# Design review: a minibinder against a DUF1273 domain-containing protein

The target is a DUF1273 domain-containing protein from Oscillospiraceae.

Target sequence: MRTKTCFFIGHRDAPDVLCPLLSDAVERHIIEYGVTEFIVGHYGRFDAMAASAVRKAKERHPEVTLTLLIPYYPPTCDTSDYDCTYYPEGMENVPRPFAIVKANEHMIRHCSFLICYSCDYIGNTRRLVEYAKSCEKRGNLKVENLADLNAVYF

Starting binder sequence: QRKRSKEAGRLLGELVVLAIAILRTKDPATRSDYKKQMREVAERFRKVDPGDEEIYRKFEKYMQ

The predicted pose of the binder on its target:
């Protein structure tokens, strides 16, 4: 039986108002999709908000775990704040400047769900989310962008 | 196809998130604060991308 896993990708400068939406998205993935493992990076405000949202959700859902994605060693944070760490196979061969992007691409290929915050401008976050959308089209991933303009109706 | 600067795109993302937050929050004081934040973001968006008035109009109702 395959564990249902969810990853996070978002802009480093994500606004604080995103926190309740992120908490709601995490809860929906647990209740509606059966996610038991959330994997998060440690490279900006969105990642910090996502980790906080999962830690709060764990209080209500003791079966849920929080895993730190490590793109290179040594890690930039205290790993004791996470239930597990994950270092993708082959990352030792990736030059340091590309490590975060390559680790994120790996997670897109291997997780069941992606919660993201992607704004309408060119950059690594948008490129990664476009890649994730192609995986979703093939049926390998379900993507939710918290900045989806289509969620705002007139 | 539309081309947006990084700052305009970032501000648009904030507008989307604030609109959703305004729609979902039940606390009037919190909603009022989100509307204030949205007015500030929208004003900056108009300065950074003055030609994108159609986008600004989509968010006008959430600021009132």

Every structure and outcome here is computed rather than measured, with each effect drawn from a comparison of predicted interfaces.

## Helix 1 and helix 3 across the target's face

Trial 1 makes three swaps in the binder: valine 16 to arginine, leucine 18 to lysine and arginine 57 to lysine. Once they are made, the binder is predicted to grip the target far more loosely than the starting design does. Val16 originally rests on target Ala147 and Leu149, and Leu18 on target Val17, while Arg57 has no steady partner. The variant cannot be placed reliably. Putting charges at two hydrophobic contacts is a plausible cause, though no swap is isolated. The starting design stays.

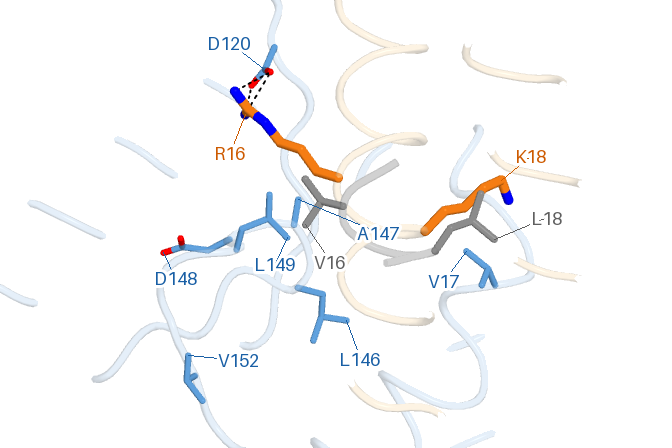
Valine 16 to arginine and leucine 18 to lysine near target Val17, Ala147 and Leu149, with old side chains gray, new ones orange and target residues blue. Throughout, dashed lines are the polar contacts of just the one model drawn; the discussion ignores those that don't recur across predictions.

Trial 2 swaps glycine 9 to serine and glutamate 14 to isoleucine, which makes for a worse predicted binder. Gly9 grazes target Cys119, Asp120 and Tyr121, and serine keeps only the light touch on Cys119 and Asp120. Ile14 lies against target Pro15 just as glutamate does, so the added hydrophobic surface finds no new partner. Farther along, the salt bridge from binder Arg24 to target Asp24 disappears, which may contribute to the decline. Neither swap is kept.

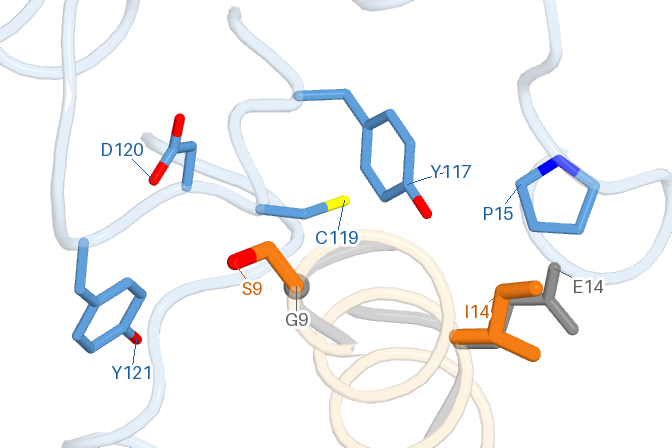
Glycine 9 to serine and glutamate 14 to isoleucine, with target Pro15, Cys119, Asp120 and Tyr121.

In trial 3, the binder is changed by arginine 24 to lysine, arginine 57 to leucine and lysine 58 to histidine. What follows for predicted binding is severe impairment. Before the swaps, Arg24 pairs with target Asp24 despite the like charge of target Arg28 nearby, and Lys58 leans on target Phe154. No dependable pose emerges afterward. Lysine may reproduce arginine's pairing poorly, and histidine lacks lysine's long, flexible stem, but both explanations are inferences. All three swaps are dropped.

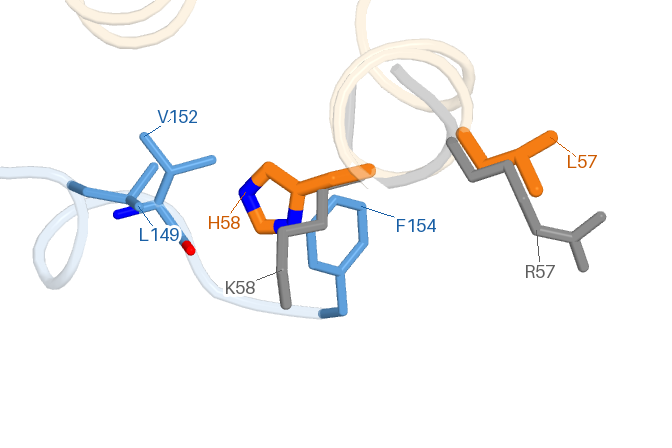
Lysine 58 to histidine and arginine 57 to leucine, laid onto the earlier pose beside target Leu149, Val152 and Phe154.

Trial 4 swaps glycine 13 to alanine and tyrosine 62 to phenylalanine, and the variant's computed affinity decreases. Ala13 settles against target Tyr117 and Cys119, which glycine only brushes. Phe62 keeps the contact with target Val152 and adds target Phe154, but loses tyrosine's hydrogen bond to the backbone of target Tyr153. The missing hydroxyl may cost more than the added packing repays, although alanine could share the blame. The pair is set aside.

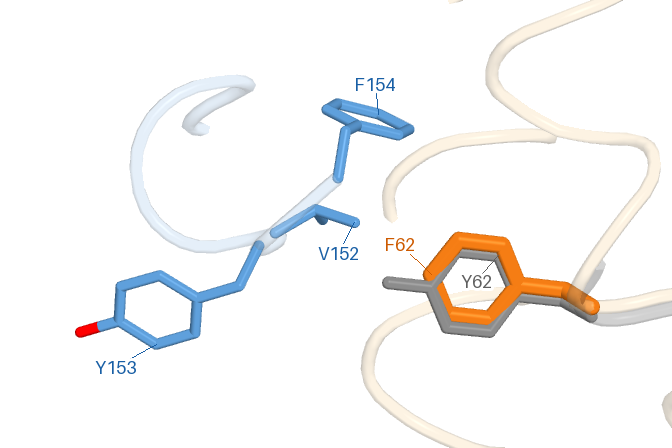
Tyrosine 62 to phenylalanine, with target Val152, Tyr153 and Phe154.

With phenylalanine 59 to methionine and lysine 61 to tyrosine in trial 5, the binder's modelled hold on the target loosens greatly. Phe59 normally sits on target Leu149, while Lys61 lies along target Phe154 and hydrogen-bonds to the backbone of target Tyr153. The new contacts are too uncertain to read. Methionine gives up a rigid ring, and tyrosine would place its hydrogen-bond donor differently, so either might unsettle helix 3. Neither carries forward.

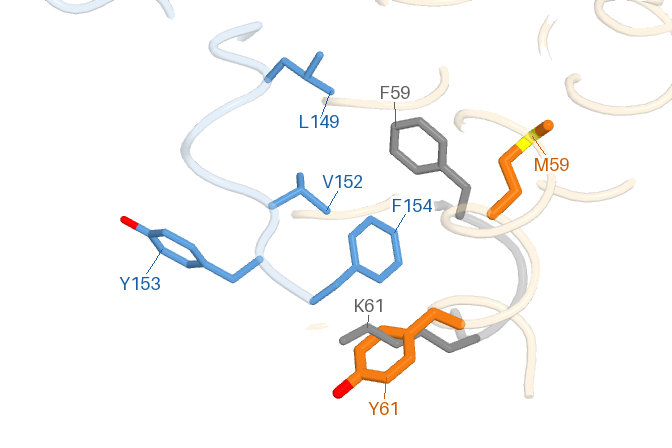
Phenylalanine 59 to methionine and lysine 61 to tyrosine, overlaid on the earlier pose with target Leu149, Tyr153 and Phe154.

## The target's Tyr121 loop and neighboring surfaces

Trial 6 swaps lysine 6 to methionine, glycine 9 to asparagine and arginine 10 to leucine. This variant is expected to show much weaker binding than the best design so far, still the starting sequence. There, Lys6 rests on target Tyr121, while Gly9 and Arg10 skim the same loop. The variant has no trustworthy placement and is discarded. It loses positive charge near target Asp13 and Asp120 and adds bulk at position 9, but the light original contacts do not single out a cause.

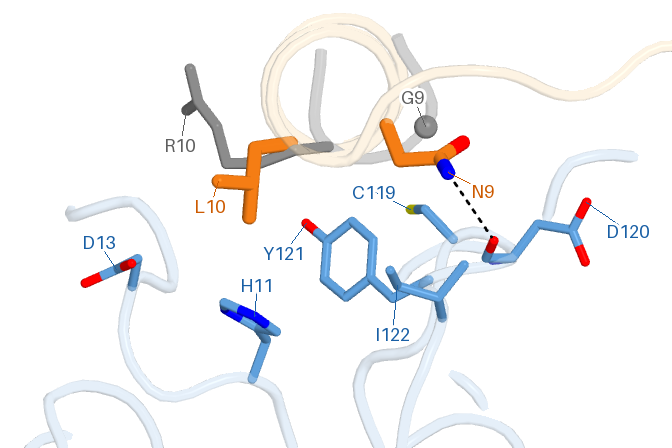
Arginine 10 to leucine and glycine 9 to asparagine, with target Asp13, Cys119, Asp120 and Tyr121.

Trial 7 brings glutamate 14 to aspartate, valine 17 to phenylalanine and isoleucine 20 to valine. Once these are made, the predicted grip is far looser. In the starting design, Glu14 meets target Pro15, binder Val17 nestles among target Val17, Leu18 and Tyr117, and Ile20 touches target Leu21 and Val152. A phenyl ring may be too large for valine's niche, though the variant's pose is too doubtful to confirm crowding, and the two shortened side chains could also matter. None is retained.

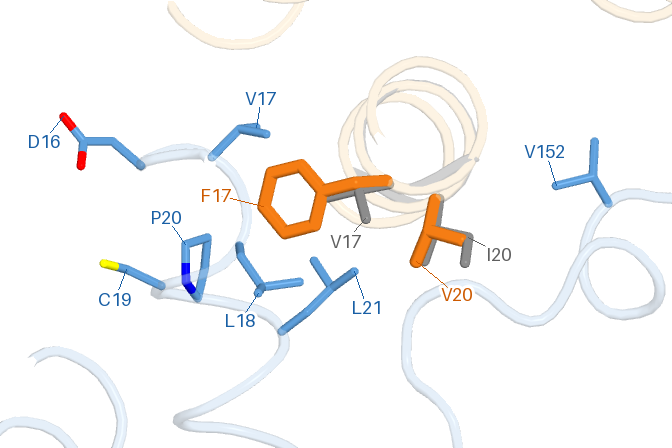
Isoleucine 20 to valine and valine 17 to phenylalanine, placed on the earlier pose near target Val17, Leu18, Leu21 and Val152.

Trial 8 combines glycine 9 to serine with arginine 10 to glutamine, making for a much worse binder in the prediction. Both original residues touch the target only lightly, and the variant yields no reliable arrangement, so the contacts do not explain the size of the loss. Weaker attraction toward target Asp13 is one possibility. The starting design stands.

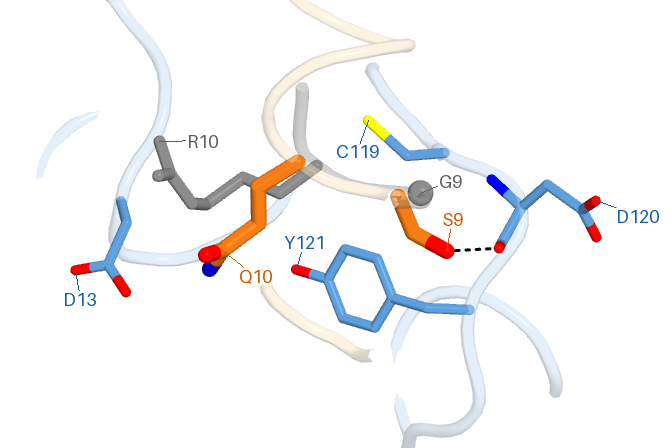
Arginine 10 to glutamine and glycine 9 to serine, with target Asp13, Cys119, Asp120 and Tyr121.

Trial 9 changes lysine 6 to arginine and isoleucine 55 to glutamate. The computed result is impaired binding. Position 6 leaves target Tyr121 and ends up close to target Arg12, a like charge, while position 55 loses its faint touch on target Leu149. The binder shifts, gaining some packing through Ile20 and Leu23 but separating its Val16, Ala19 and Lys58 from target Leu149, Val152 and Phe154, respectively. Repulsion and a carboxylate near a hydrophobic patch could both contribute. The swaps are dropped.

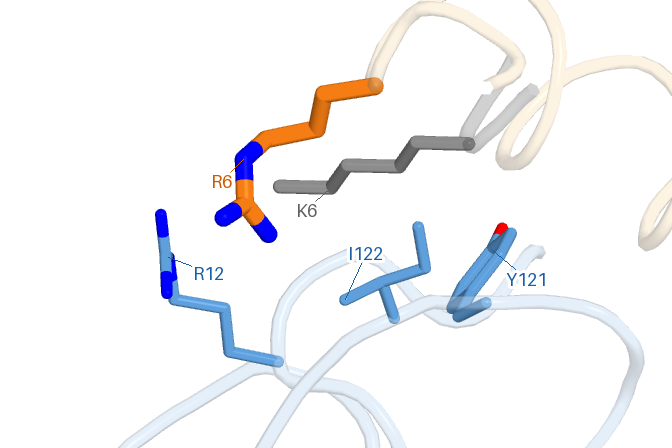
Lysine 6 to arginine, with target Arg12, Tyr121 and Ile122.

Trial 10 swaps arginine 10 to leucine, valine 16 to serine and alanine 21 to aspartate. Predicted affinity decreases sharply. Serine offers little to replace Val16's packing against target Ala147 and Leu149, and aspartate puts a charge where Ala21 skims target Val17 and Leu21. Burying polar groups against these nonpolar residues would probably be costly, but there is no credible pose to check, and Leu10's share is unknown. Nothing carries forward.

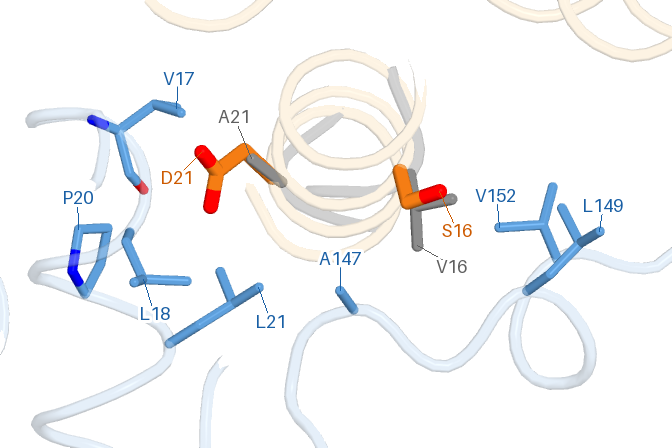
Valine 16 to serine and alanine 21 to aspartate, laid onto the earlier pose with target Val17, Leu21, Ala147 and Leu149.

With arginine 4 to histidine, glutamate 14 to arginine and lysine 58 to arginine in trial 11, the predicted hold loosens drastically. The original residues supply a salt bridge to target Asp120 and packing on target Pro15 and Phe154, respectively. Histidine is shorter than arginine and mostly neutral, so it is unlikely to preserve that bridge. With the variant's placement unresolved, the effects of the new arginines remain unclear. All three swaps are rejected.

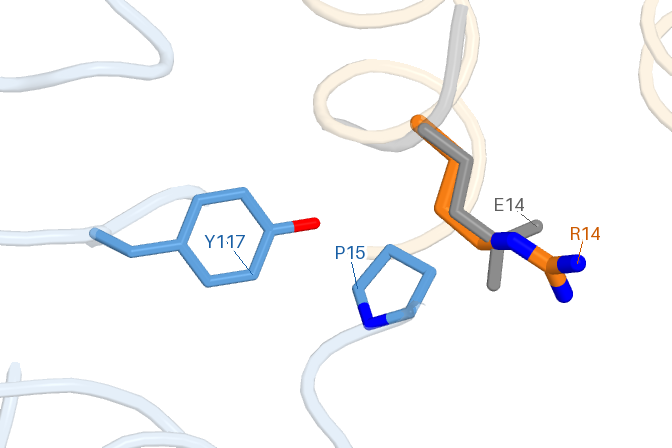
Glutamate 14 to arginine, with target Pro15 and Tyr117.

## The middle of helix 1 and its flanks

Trial 12 swaps valine 16 to glycine, tyrosine 34 to alanine and tyrosine 62 to histidine. The variant is expected to bind far more weakly than the best design so far. Glycine removes the side chain that meets target Ala147 and Leu149, and it also tends to destabilize helices. Alanine removes the ring that covers target Val17, and histidine may fall short of the backbone of target Tyr153. No convincing pose remains, plausibly because several supports shrink together. The variant is not kept.

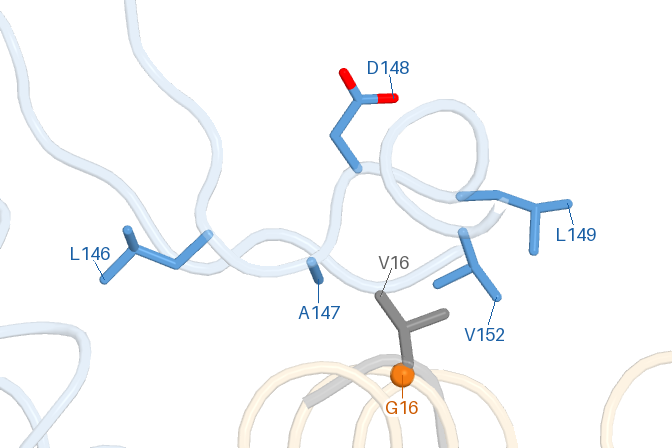
Valine 16 to glycine, overlaid on the earlier pose with target Ala147, Leu149 and Val152.

Trial 13 introduces leucine 18 to glutamine and isoleucine 20 to tryptophan. Once both are in, the binder is predicted to grip more loosely. Gln18 gives up leucine's contact with target Val17. Whereas Ile20 touches target Leu21 and Val152, Trp20 spreads over target Pro20, Leu21, Asp24, Leu149 and Tyr153, hydrogen-bonding to the last. However, the binder adopts a different pose, so the large ring may gain its contacts at the expense of the overall fit. The starting design remains in place.

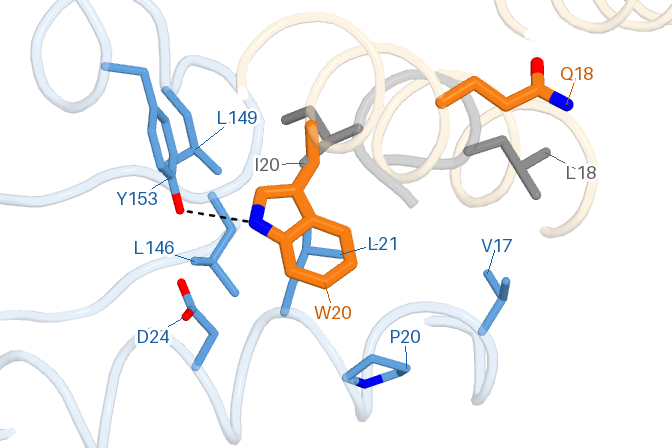
Isoleucine 20 to tryptophan and leucine 18 to glutamine, with target Val17, Pro20, Leu21, Asp24 and Tyr153.

Trial 14 swaps serine 5 to threonine and alanine 21 to leucine, which makes for a better predicted binder. Alanine hardly reaches target Val17 and Leu21, whereas leucine presses against both and against target Pro20. Thr5 has no steady contact, so filling this hydrophobic patch is the likelier explanation, though it is not tested alone. The pose shifts: binder Leu12 and Val16 meet target Tyr121 in place of binder Lys6, and binder Ile20 reaches target Ala147. Binder Arg4 loses target Asp120, and Val16 loses target Leu149. Both swaps enter the best design so far.

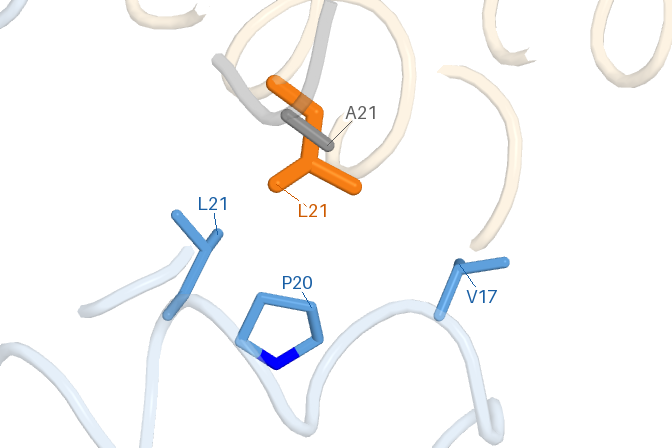
Alanine 21 to leucine, with target Val17, Pro20 and Leu21.

Trial 15 changes that design by arginine 10 to phenylalanine, isoleucine 20 to arginine and leucine 23 to glutamine. What follows is a large predicted enhancement of binding. Where Arg10 rests on target Asp13, Phe10 lies against target His11, Asp13, Cys119 and Tyr121, spanning two loops. Arg20 keeps isoleucine's contact with target Leu21 and trades target Ala147, Leu149 and Val152 for Ala151. It also forms a salt bridge to target Glu144 and a hydrogen bond to the backbone of target Leu146, despite lying near target Arg28. Position 23 moves from target Val152 and Phe154 to Tyr153.

The pose shifts again, restoring the original contacts of binder Arg4, Lys6 and Val16, while binder Leu12 and Val16 leave target Tyr121 and binder Leu18 leaves target Val17. A flat ring between the loops and an arginine that both packs and pairs are plausible contributors, but credit belongs to the set. All three swaps carry forward.

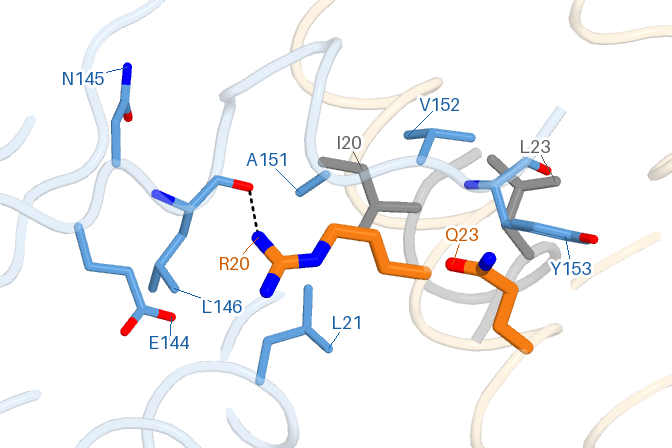
Isoleucine 20 to arginine and leucine 23 to glutamine, with target Leu21, Glu144, Leu146 and Tyr153.

Trial 16 swaps arginine 20 to glutamine and glutamine 23 to tyrosine, and computed affinity is roughly maintained. Gln20 retains the contact with target Leu21 and the hydrogen bond to the backbone of target Leu146. It loses target Ala151 and the Glu144 salt bridge, but also escapes the like charge of target Arg28. Tyr23 rests on target Tyr153 as glutamine does. The bridge therefore looks dispensable, unless tyrosine compensates for it. The best design so far is unchanged.

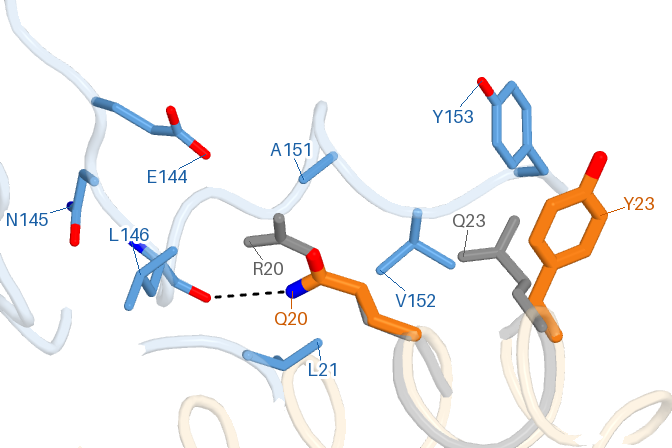
Arginine 20 to glutamine and glutamine 23 to tyrosine, with target Leu21, Glu144, Leu146 and Tyr153.

With glycine 9 to serine and glutamine 23 to aspartate in trial 17, the modelled hold is essentially unchanged. Ser9 sits against target Cys119, which glycine only grazes, while Asp23 loses the contact with target Tyr153. The bridge from binder Arg4 to target Asp120 also goes. These contacts may be minor, or their changes may cancel. Neither swap is adopted.

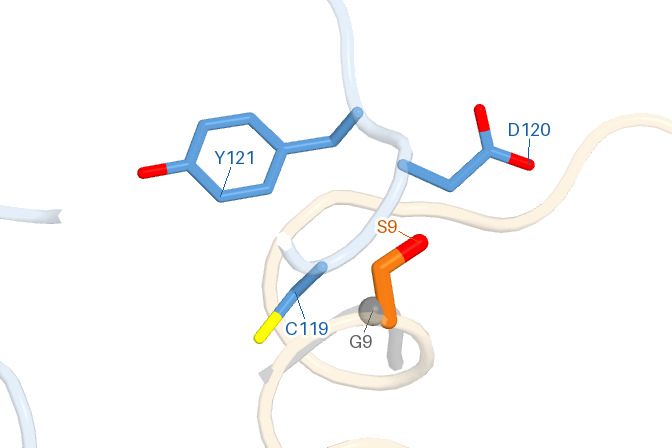
Glycine 9 to serine, with target Cys119, Asp120 and Tyr121.

## The whole interface

The best design overall comes from trial 15 and is predicted to bind far better than the start, with a confidently modelled interface. It carries serine 5 to threonine, arginine 10 to phenylalanine, isoleucine 20 to arginine, alanine 21 to leucine and leucine 23 to glutamine.

Final binder sequence: QRKRTKEAGFLLGELVVLARLIQRTKDPATRSDYKKQMREVAERFRKVDPGDEEIYRKFEKYMQ

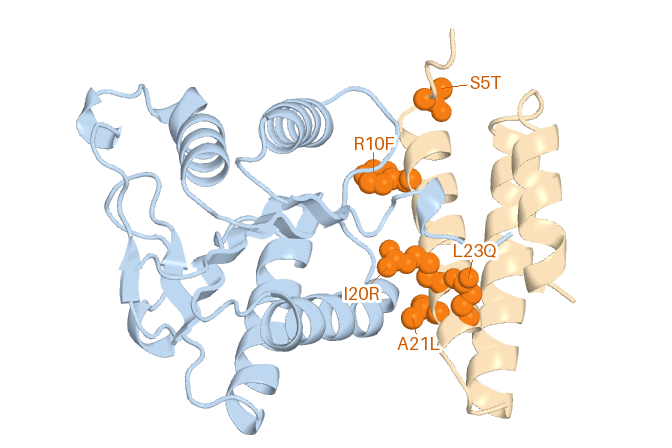
The whole final complex, with the target pale blue, the binder pale orange and side chains that differ from the start as orange spheres.

The predictions favor a hydrophobic stripe along binder helix 1: compact valines at 16 and 17, facing target Leu149 and Tyr117 respectively, and leucine at 21 against target Val17, Pro20 and Leu21. They also favor an aromatic ring at 10, between the target's His11 and Tyr121 loops. Position 20 suits a long side chain with a polar tip, arginine or glutamine, that can lie along target Leu21 and donate a hydrogen bond to the backbone of target Leu146. On helix 3, the favored design keeps Lys58, Phe59, Lys61 and Tyr62 around the target's C-terminal residues, with Lys61 and Tyr62 bonding to the backbone of target Tyr153. It also keeps binder Lys6 on target Tyr121, Arg24 paired with target Asp24, and Tyr34 on target Val17. Binder position 23 appears tolerant.

Because every trial combines swaps, these preferences remain inferences. Within that limit, the predictions argue against polar residues or glycine at binder position 16, bulky rings at 17 or 20, acidic residues at 21 or 55, and swaps at 61 or 62 that give up the hydrogen bonds to the target's backbone.